A helical minibinder against a Paracoccus head-tail connector protein

The starting design was a 64-residue minibinder with three helices, two of which lay against a head-tail connector protein from an unclassified Paracoccus.

Target, possibly a single domain: MVQLVDLDEIKAALRIDGDDEDAALELLCEAVSEAVIAYLKSGADAFIEDGEVPSGAVVPNRVKVATIYWIGVLRRNPDNDTEGAFQLGYPPLPVVSMLYQMRDPALA

Starting design: PYPDDQVELLIEIIDNMFEVAKKNGADDEDLYDLIDVLEDVKPHVSEKQAKKIQKLIDKIRDYL

The binder's first helix ran along a largely nonpolar surface around target V65, I68 and Y69, flanked by target R15 and R76. Its second helix offered aspartates to target N61 and R62, while its N-terminal loop rested on target L93 and P94. All structures and outcomes here were computed, with binding judged from predicted interfaces and not from experiment. Swaps always refer to the binder, and each candidate was built on and compared with the current lead, the best design up to that point.

The first candidate was Y2I+E12Y+V41N. Binder Y2 had hydrogen-bonded to target L93 and S97, E12 had formed a salt bridge with target R76, and V41 had grazed target P94, S97 and M98. It ranked about level with the start and was set aside. Binder I2 kept nonpolar contact with target L93 and P94, Y12 leaned on target R15, and N41 hydrogen-bonded to target S97, so gains and losses may have cancelled.

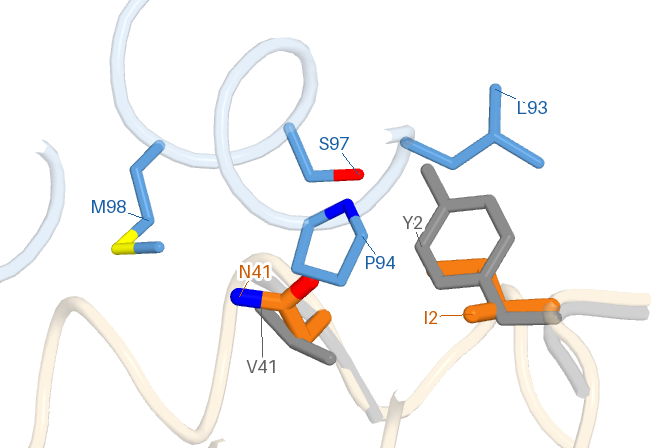
Y2I and V41N near target L93, P94, S97 and M98, with old side chains gray, new ones orange and target residues blue. Here and below, any dashes link polar atoms that lie close in one sampled model; the text follows the consensus of the predictions, so the two can differ.

Q6I+D33V+D40Q replaced polar residues: a backbone hydrogen bond had joined binder Q6 to target Y69, D33 had bonded to target N61, and D40 had paired with target R62. The candidate came out far behind in the prediction, with no reliable placement on the target. Valine cannot reproduce the aspartate's hydrogen bond, which was one possible cause.

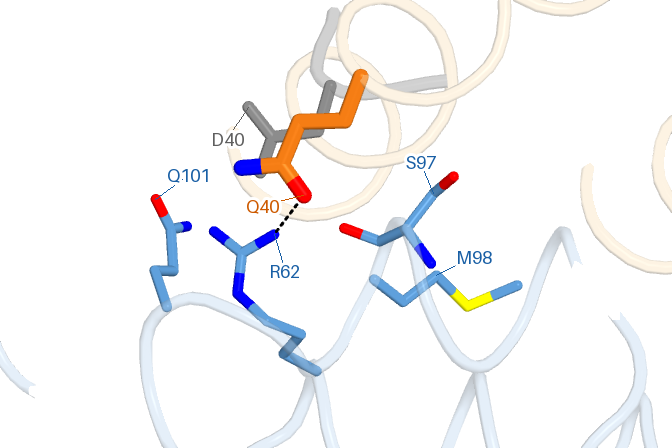
D40Q beside target R62, S97, M98 and Q101.

D30H+D33N+D40Q changed the second helix's aspartates facing target N61 (binder D30 and D33) and target R62 (binder D40). It ranked far worse, and its position was uncertain. The replacements could all still hydrogen-bond, so losing this much negative charge near an arginine may have mattered.

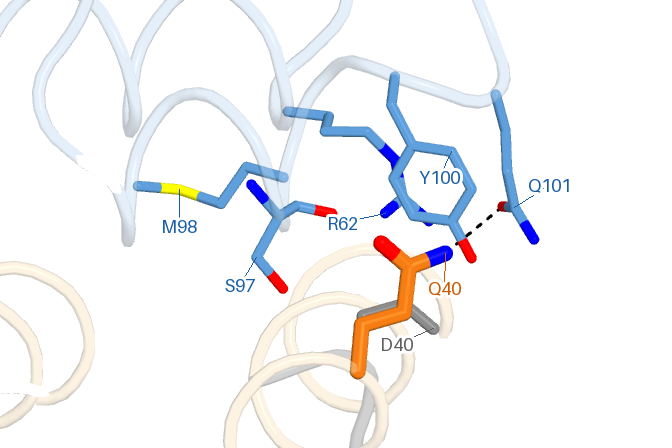
D40Q with target R62, S97, M98, Y100 and Q101.

In L10S+M17V+D33W+V37E, binder L10 had lain against target Y69 and M98, M17 against target V65 and I68, D33 against target N61, and V37 against target R62 and M98. This scored far below the start and could not be docked convincingly. Shrinking nonpolar side chains and introducing a charge probably undermined the center of the interface.

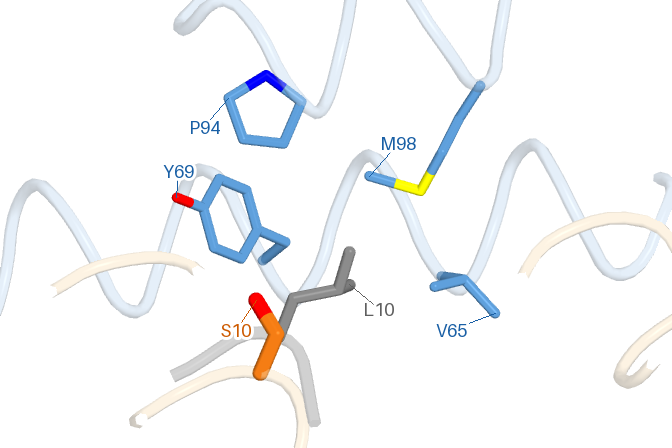
L10S laid onto the earlier design's pose, near target V65, Y69, P94 and M98.

Next came Y2L+I13V+D30V+D62N. Binder Y2 had met target L93, P94 and S97, I13 had touched target L14, I68 and Y69, and D30 had bonded to target N61, while D62 had no lasting contact. The swaps were expected to enhance affinity, and this became the current lead. Binder L2 rested on target L93 and P94, V13 on target I68 and V30 on target N61, and Q6 picked up target P94. With hydrogen bonds lost, the contacts did not readily explain the gain.

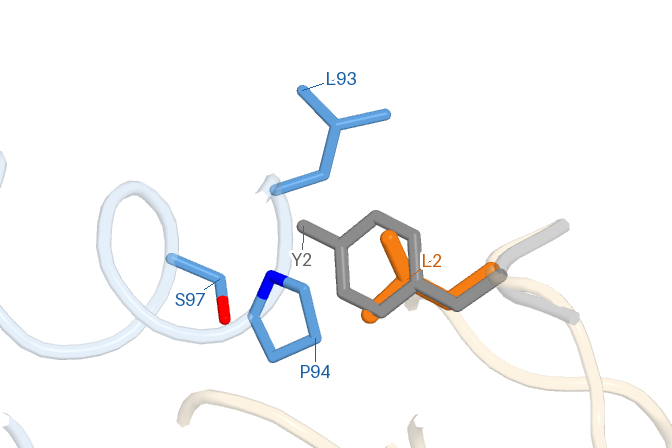
Y2L against target L93, P94 and S97.

L9R+E19K+L34H altered binder L9, which had nestled among target Y69, G72, V73 and R76, along with E19, away from the interface, and L34, which skimmed target V65. The ranking hardly moved, and the current lead stayed. Binder R9 touched only target R76, a like charge, but H34 gained a hydrogen bond to target N61 that may have compensated.

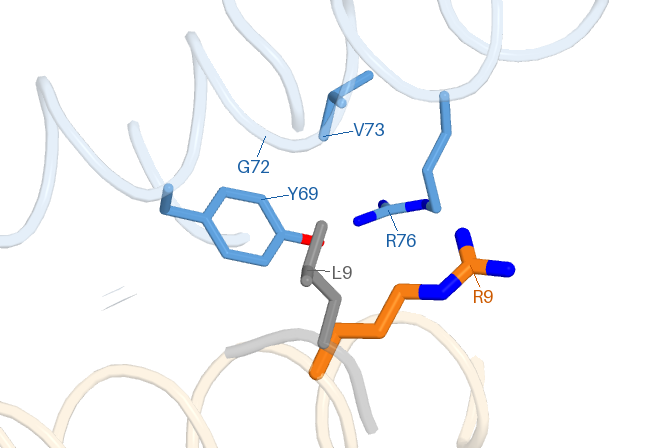
L9R among target Y69, G72, V73 and R76.

With D5Y+Q6V+I14L, the old contacts were a faint one from binder D5 to target R76, Q6's with target Y69 and P94, and I14's with target V65. The candidate was expected to be a much weaker binder. Yet binder Y5 reached target D81, V6 kept the backbone bond and added target F86, and L14 still met target V65. Binder V13 lost target I68, perhaps reflecting a shifted helix, but the cause was unclear.

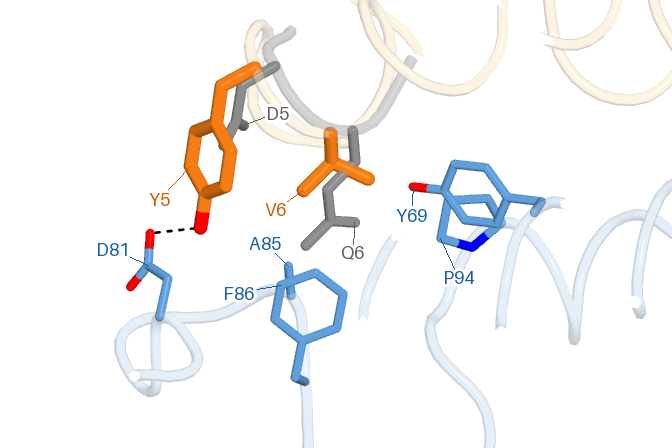
Q6V and D5Y with target Y69, D81, A85, F86 and P94.

I14L+D33H+D40T+V41H changed binder I14 on target V65, D33 on target N61, the D40 salt bridge to target R62, and V41 at the edge of target S97 and M98. It fell far behind in the prediction, without a trustworthy binding mode. Removing both acids while adding bulky histidines may have spoiled the second helix's fit.

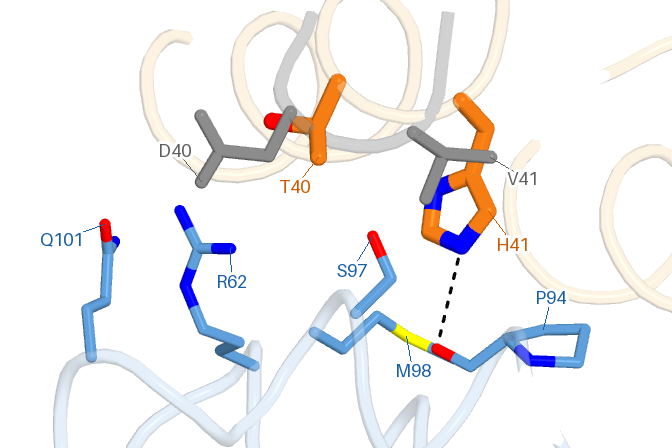
V41H and D40T near target R62, P94, S97, M98 and Q101.

Q6E+D36S+D40T involved binder Q6, beside target Y69 and P94, and the aspartates near target R62, D36 loosely and D40 through its salt bridge. It scored above the current lead and replaced it. Binder E6 preserved the glutamine's contacts, while S36 and T40 each hydrogen-bonded to target R62. Small hydroxyl side chains apparently could stand in for the salt bridge, and D40T alone was unlikely to explain the previous candidate's fall.

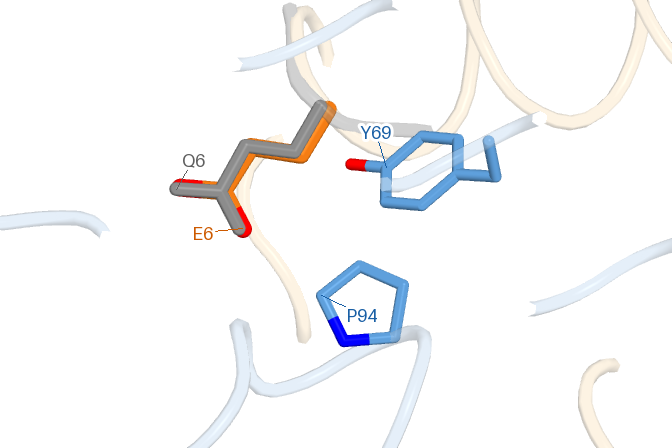
Q6E next to target Y69 and P94.

L9F+V37T+E47R followed. Binder L9 had occupied the patch formed by target Y69, G72, V73 and R76, V37 had touched target R62 and M98, and E47 had no regular partner. The candidate came out ahead in the prediction and became the current lead. Binder F9 and T37 kept the same neighbors, M17 gained target A13, V20 gained target A12, and S36 added a backbone bond to target R62, although V13 slipped off target I68. A flat ring may cover the opening left by the target's glycine well, but its contribution was not isolated.

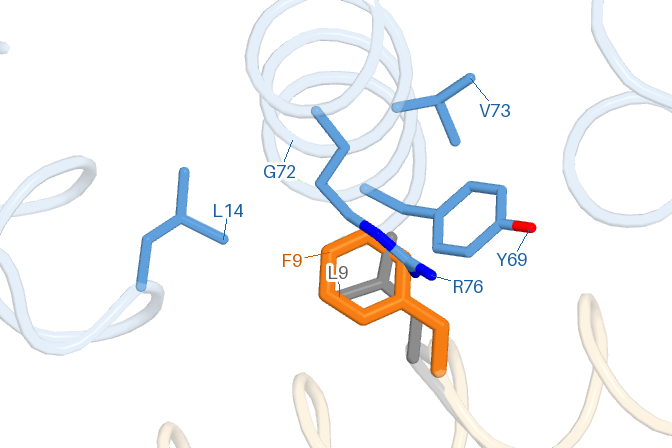
L9F with target L14, Y69, G72, V73 and R76.

F9K+T40Y+V41M exchanged that ring, the hydroxyl bonded to target R62, and binder V41, now settled against target S97 and M98. It ranked much worse. Binder K9 gave up target G72 and V73 and put positive charge near target R76. Binder Y40 reached target S97, M98 and Q101 but no longer hydrogen-bonded to target R62, and M41 lost steady contact. Since arginine at binder position 9 had been tolerated, repulsion was probably not the whole explanation.

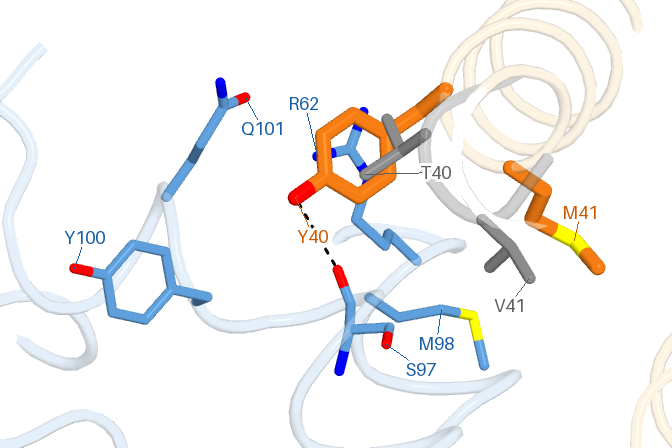
T40Y and V41M beside target R62, S97, M98, Y100 and Q101.

L2A+L10N+V30L acted on binder L2 at target L93, L10 at target Y69 and M98, and V30, only just in reach of target N61. The candidate scored far lower, and no dependable complex emerged. As with the earlier serine, a polar residue at binder position 10 probably suited its greasy surroundings poorly.

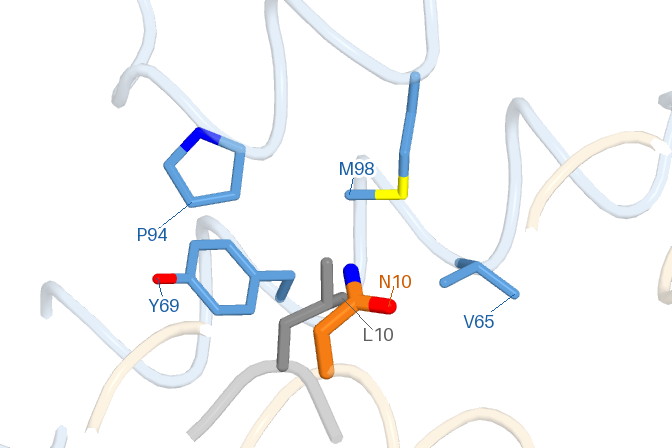
L10N among target V65, Y69, P94 and M98.

In E6N+E29L+L34P+V41R, binder E6 had met target Y69 and P94, E29 and L34 had brushed target N61 and V65 respectively, and V41 had lain on target S97 and M98. The result ranked far worse, its docking unresolved. Proline could have disrupted the second helix, and arginine was a large, charged substitute for valine.

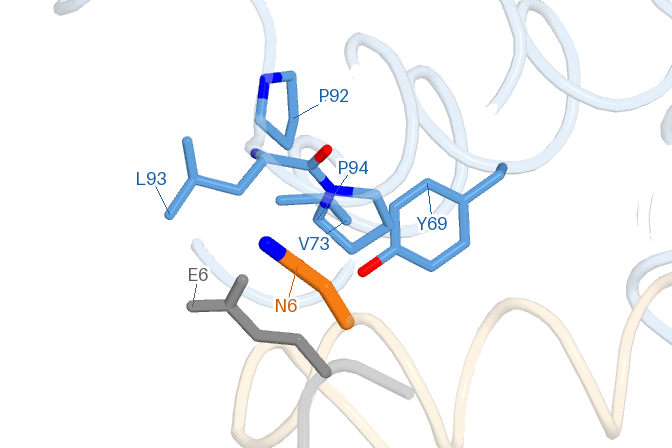
E6N superimposed on the earlier design's pose, with target Y69, V73, P92, L93 and P94.

L2F+V13S+D33E+H44K changed binder L2 on target L93 and D33 on target N61, plus the light contacts of V13 near target I68 and H44 near target S97 and Y100. It came out far behind in the prediction and lacked a credible placement. Glutamate kept the charge at binder position 33, so length might matter there too, although the other swaps clouded that reading.

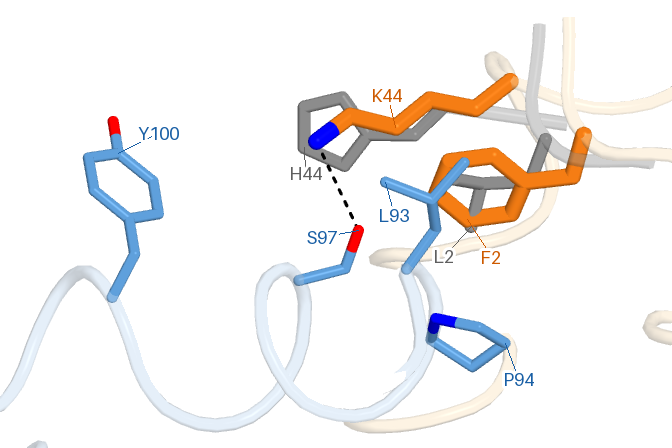
L2F and H44K near target L93, P94, S97 and Y100.

F9P+N16D+V41L replaced binder F9 over target G72 and V73, V41 against target S97 and M98, and N16, which had hydrogen-bonded to target R15 and the backbone of target A13. This scored far below the current lead, with no firmly predicted complex. Proline may have distorted the first helix, and aspartate lacks the amide that can donate a hydrogen bond to a backbone carbonyl.

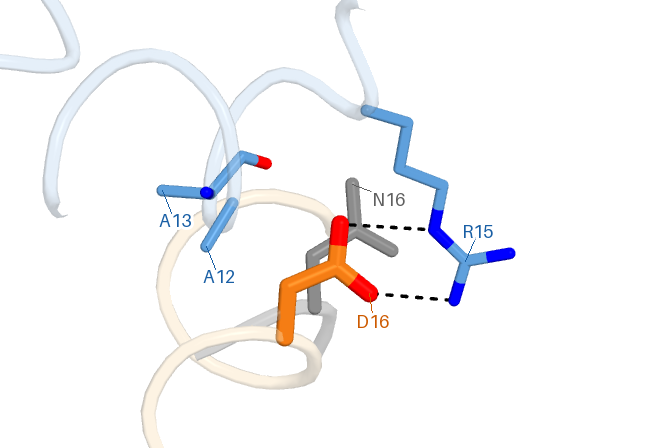
N16D beside target A12, A13 and R15.

F9M+V13I+T40R revisited binder F9 on the patch around target G72, V13 loosely beside target I68, and T40 bonded to target R62. The candidate ranked far worse. Binder M9 kept the ring's neighbors, and I13 regained target L14, I68 and Y69. However, binder R40, though bonded to target Q101, crowded target R62 with like charge, while M17 lost target I68 and V41 lost target M98. Repulsion between the arginines was a plausible cause.

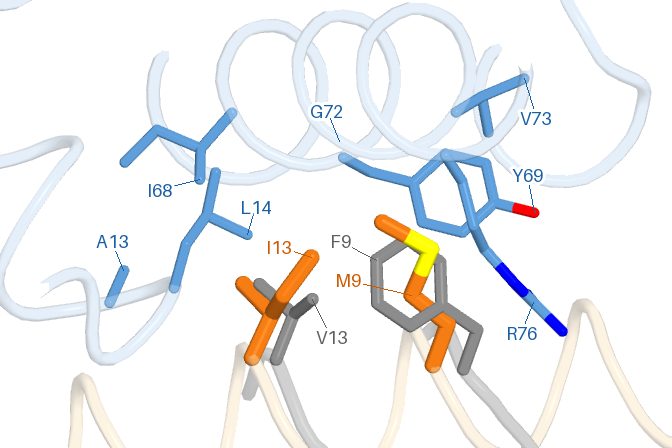
F9M and V13I with target A13, L14, I68, Y69, G72, V73 and R76.

In F9N+V20L+H44W, binder F9 had spanned target Y69, G72, V73 and R76, V20 had touched target A12, and H44 had skirted target S97 and Y100. It scored about the same as the current lead and was not kept. Binder N9 retained only target R76, but L20 extended to target E9 and W44 lay against target S97 and Y100. Extra contact at the edges may have offset the missing ring.

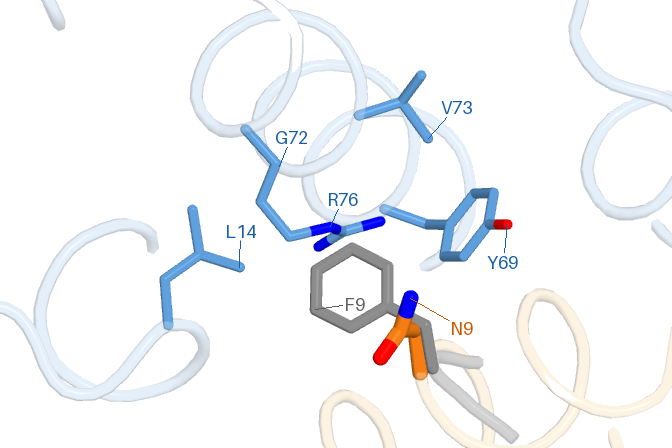
F9N near target L14, Y69, G72, V73 and R76.

E6V+F9L+D33R altered binder E6 at target Y69 and P94, F9 over target G72, and D33 at target N61. It fell far behind in the prediction, and its orientation was in doubt. Leucine had served at binder position 9 in earlier leads, so suspicion fell on the valine and on the charge reversal near target R62.

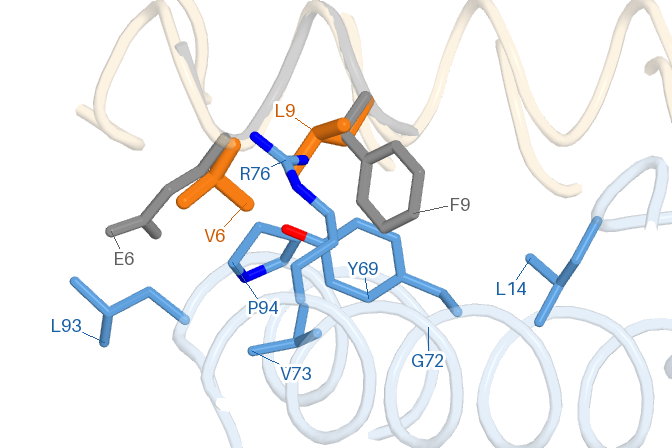
F9L and E6V laid onto the earlier design's pose, with target Y69, G72, V73, R76, L93 and P94.

N16D+E29F+T37N changed binder N16, bonded to target A13 and R15, E29 on the fringe of target N61, and T37, against target R62 and M98. It ranked far worse and found no reliable position. Losing the amide donor may again have hurt, as may losing threonine's methyl group beside the target's methionine.

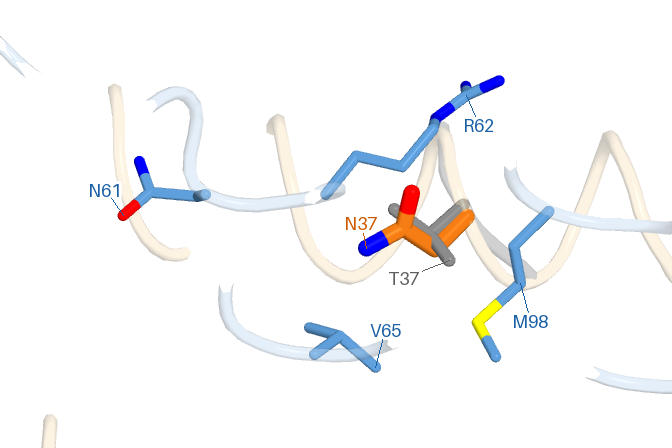
T37N overlaid on the earlier design's pose, near target N61, R62, V65 and M98.

The best design overall was therefore the lead established by L9F+V37T+E47R, which also carried Y2L+I13V+D30V+D62N and Q6E+D36S+D40T. It ranked far better than the start, with a confidently predicted interface.

Final design: PLPDDEVEFLIEVIDNMFEVAKKNGADDEVLYDLISTLETVKPHVSRKQAKKIQKLIDKIRNYL

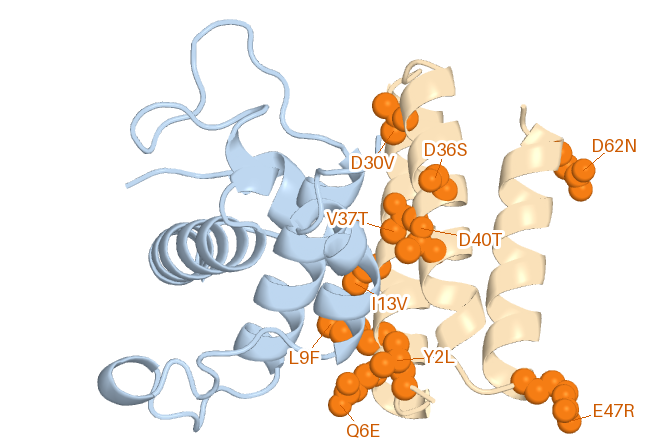
The whole final complex, with the target pale blue, the binder pale orange and side chains that differ from the start as orange spheres.

Because swaps always came in groups, the preferences at single positions remain inferences. The predictions favor a nonpolar center, with binder L10, I14 and M17 covering target V65, I68, Y69 and M98. They favor compact, branched residues at binder positions 37 and 41 beside target M98, and leucine at position 2 on target L93. Phenylalanine at binder position 9 suits the patch around target G72, though polar residues were tolerated there when contacts were gained elsewhere.

Around that center, the predictions favor well-placed polar groups: binder N16 for target A13 and R15, D33 for target N61, small hydroxyl residues at 36 and 40 for target R62, and glutamate or glutamine at 6 beside target Y69 and P94. Every candidate that replaced binder L10, I14, N16 or D33 ranked far worse. The predictions also argue against prolines within the binding helices, large side chains at binder positions 40 and 41, and positive charge facing target R62.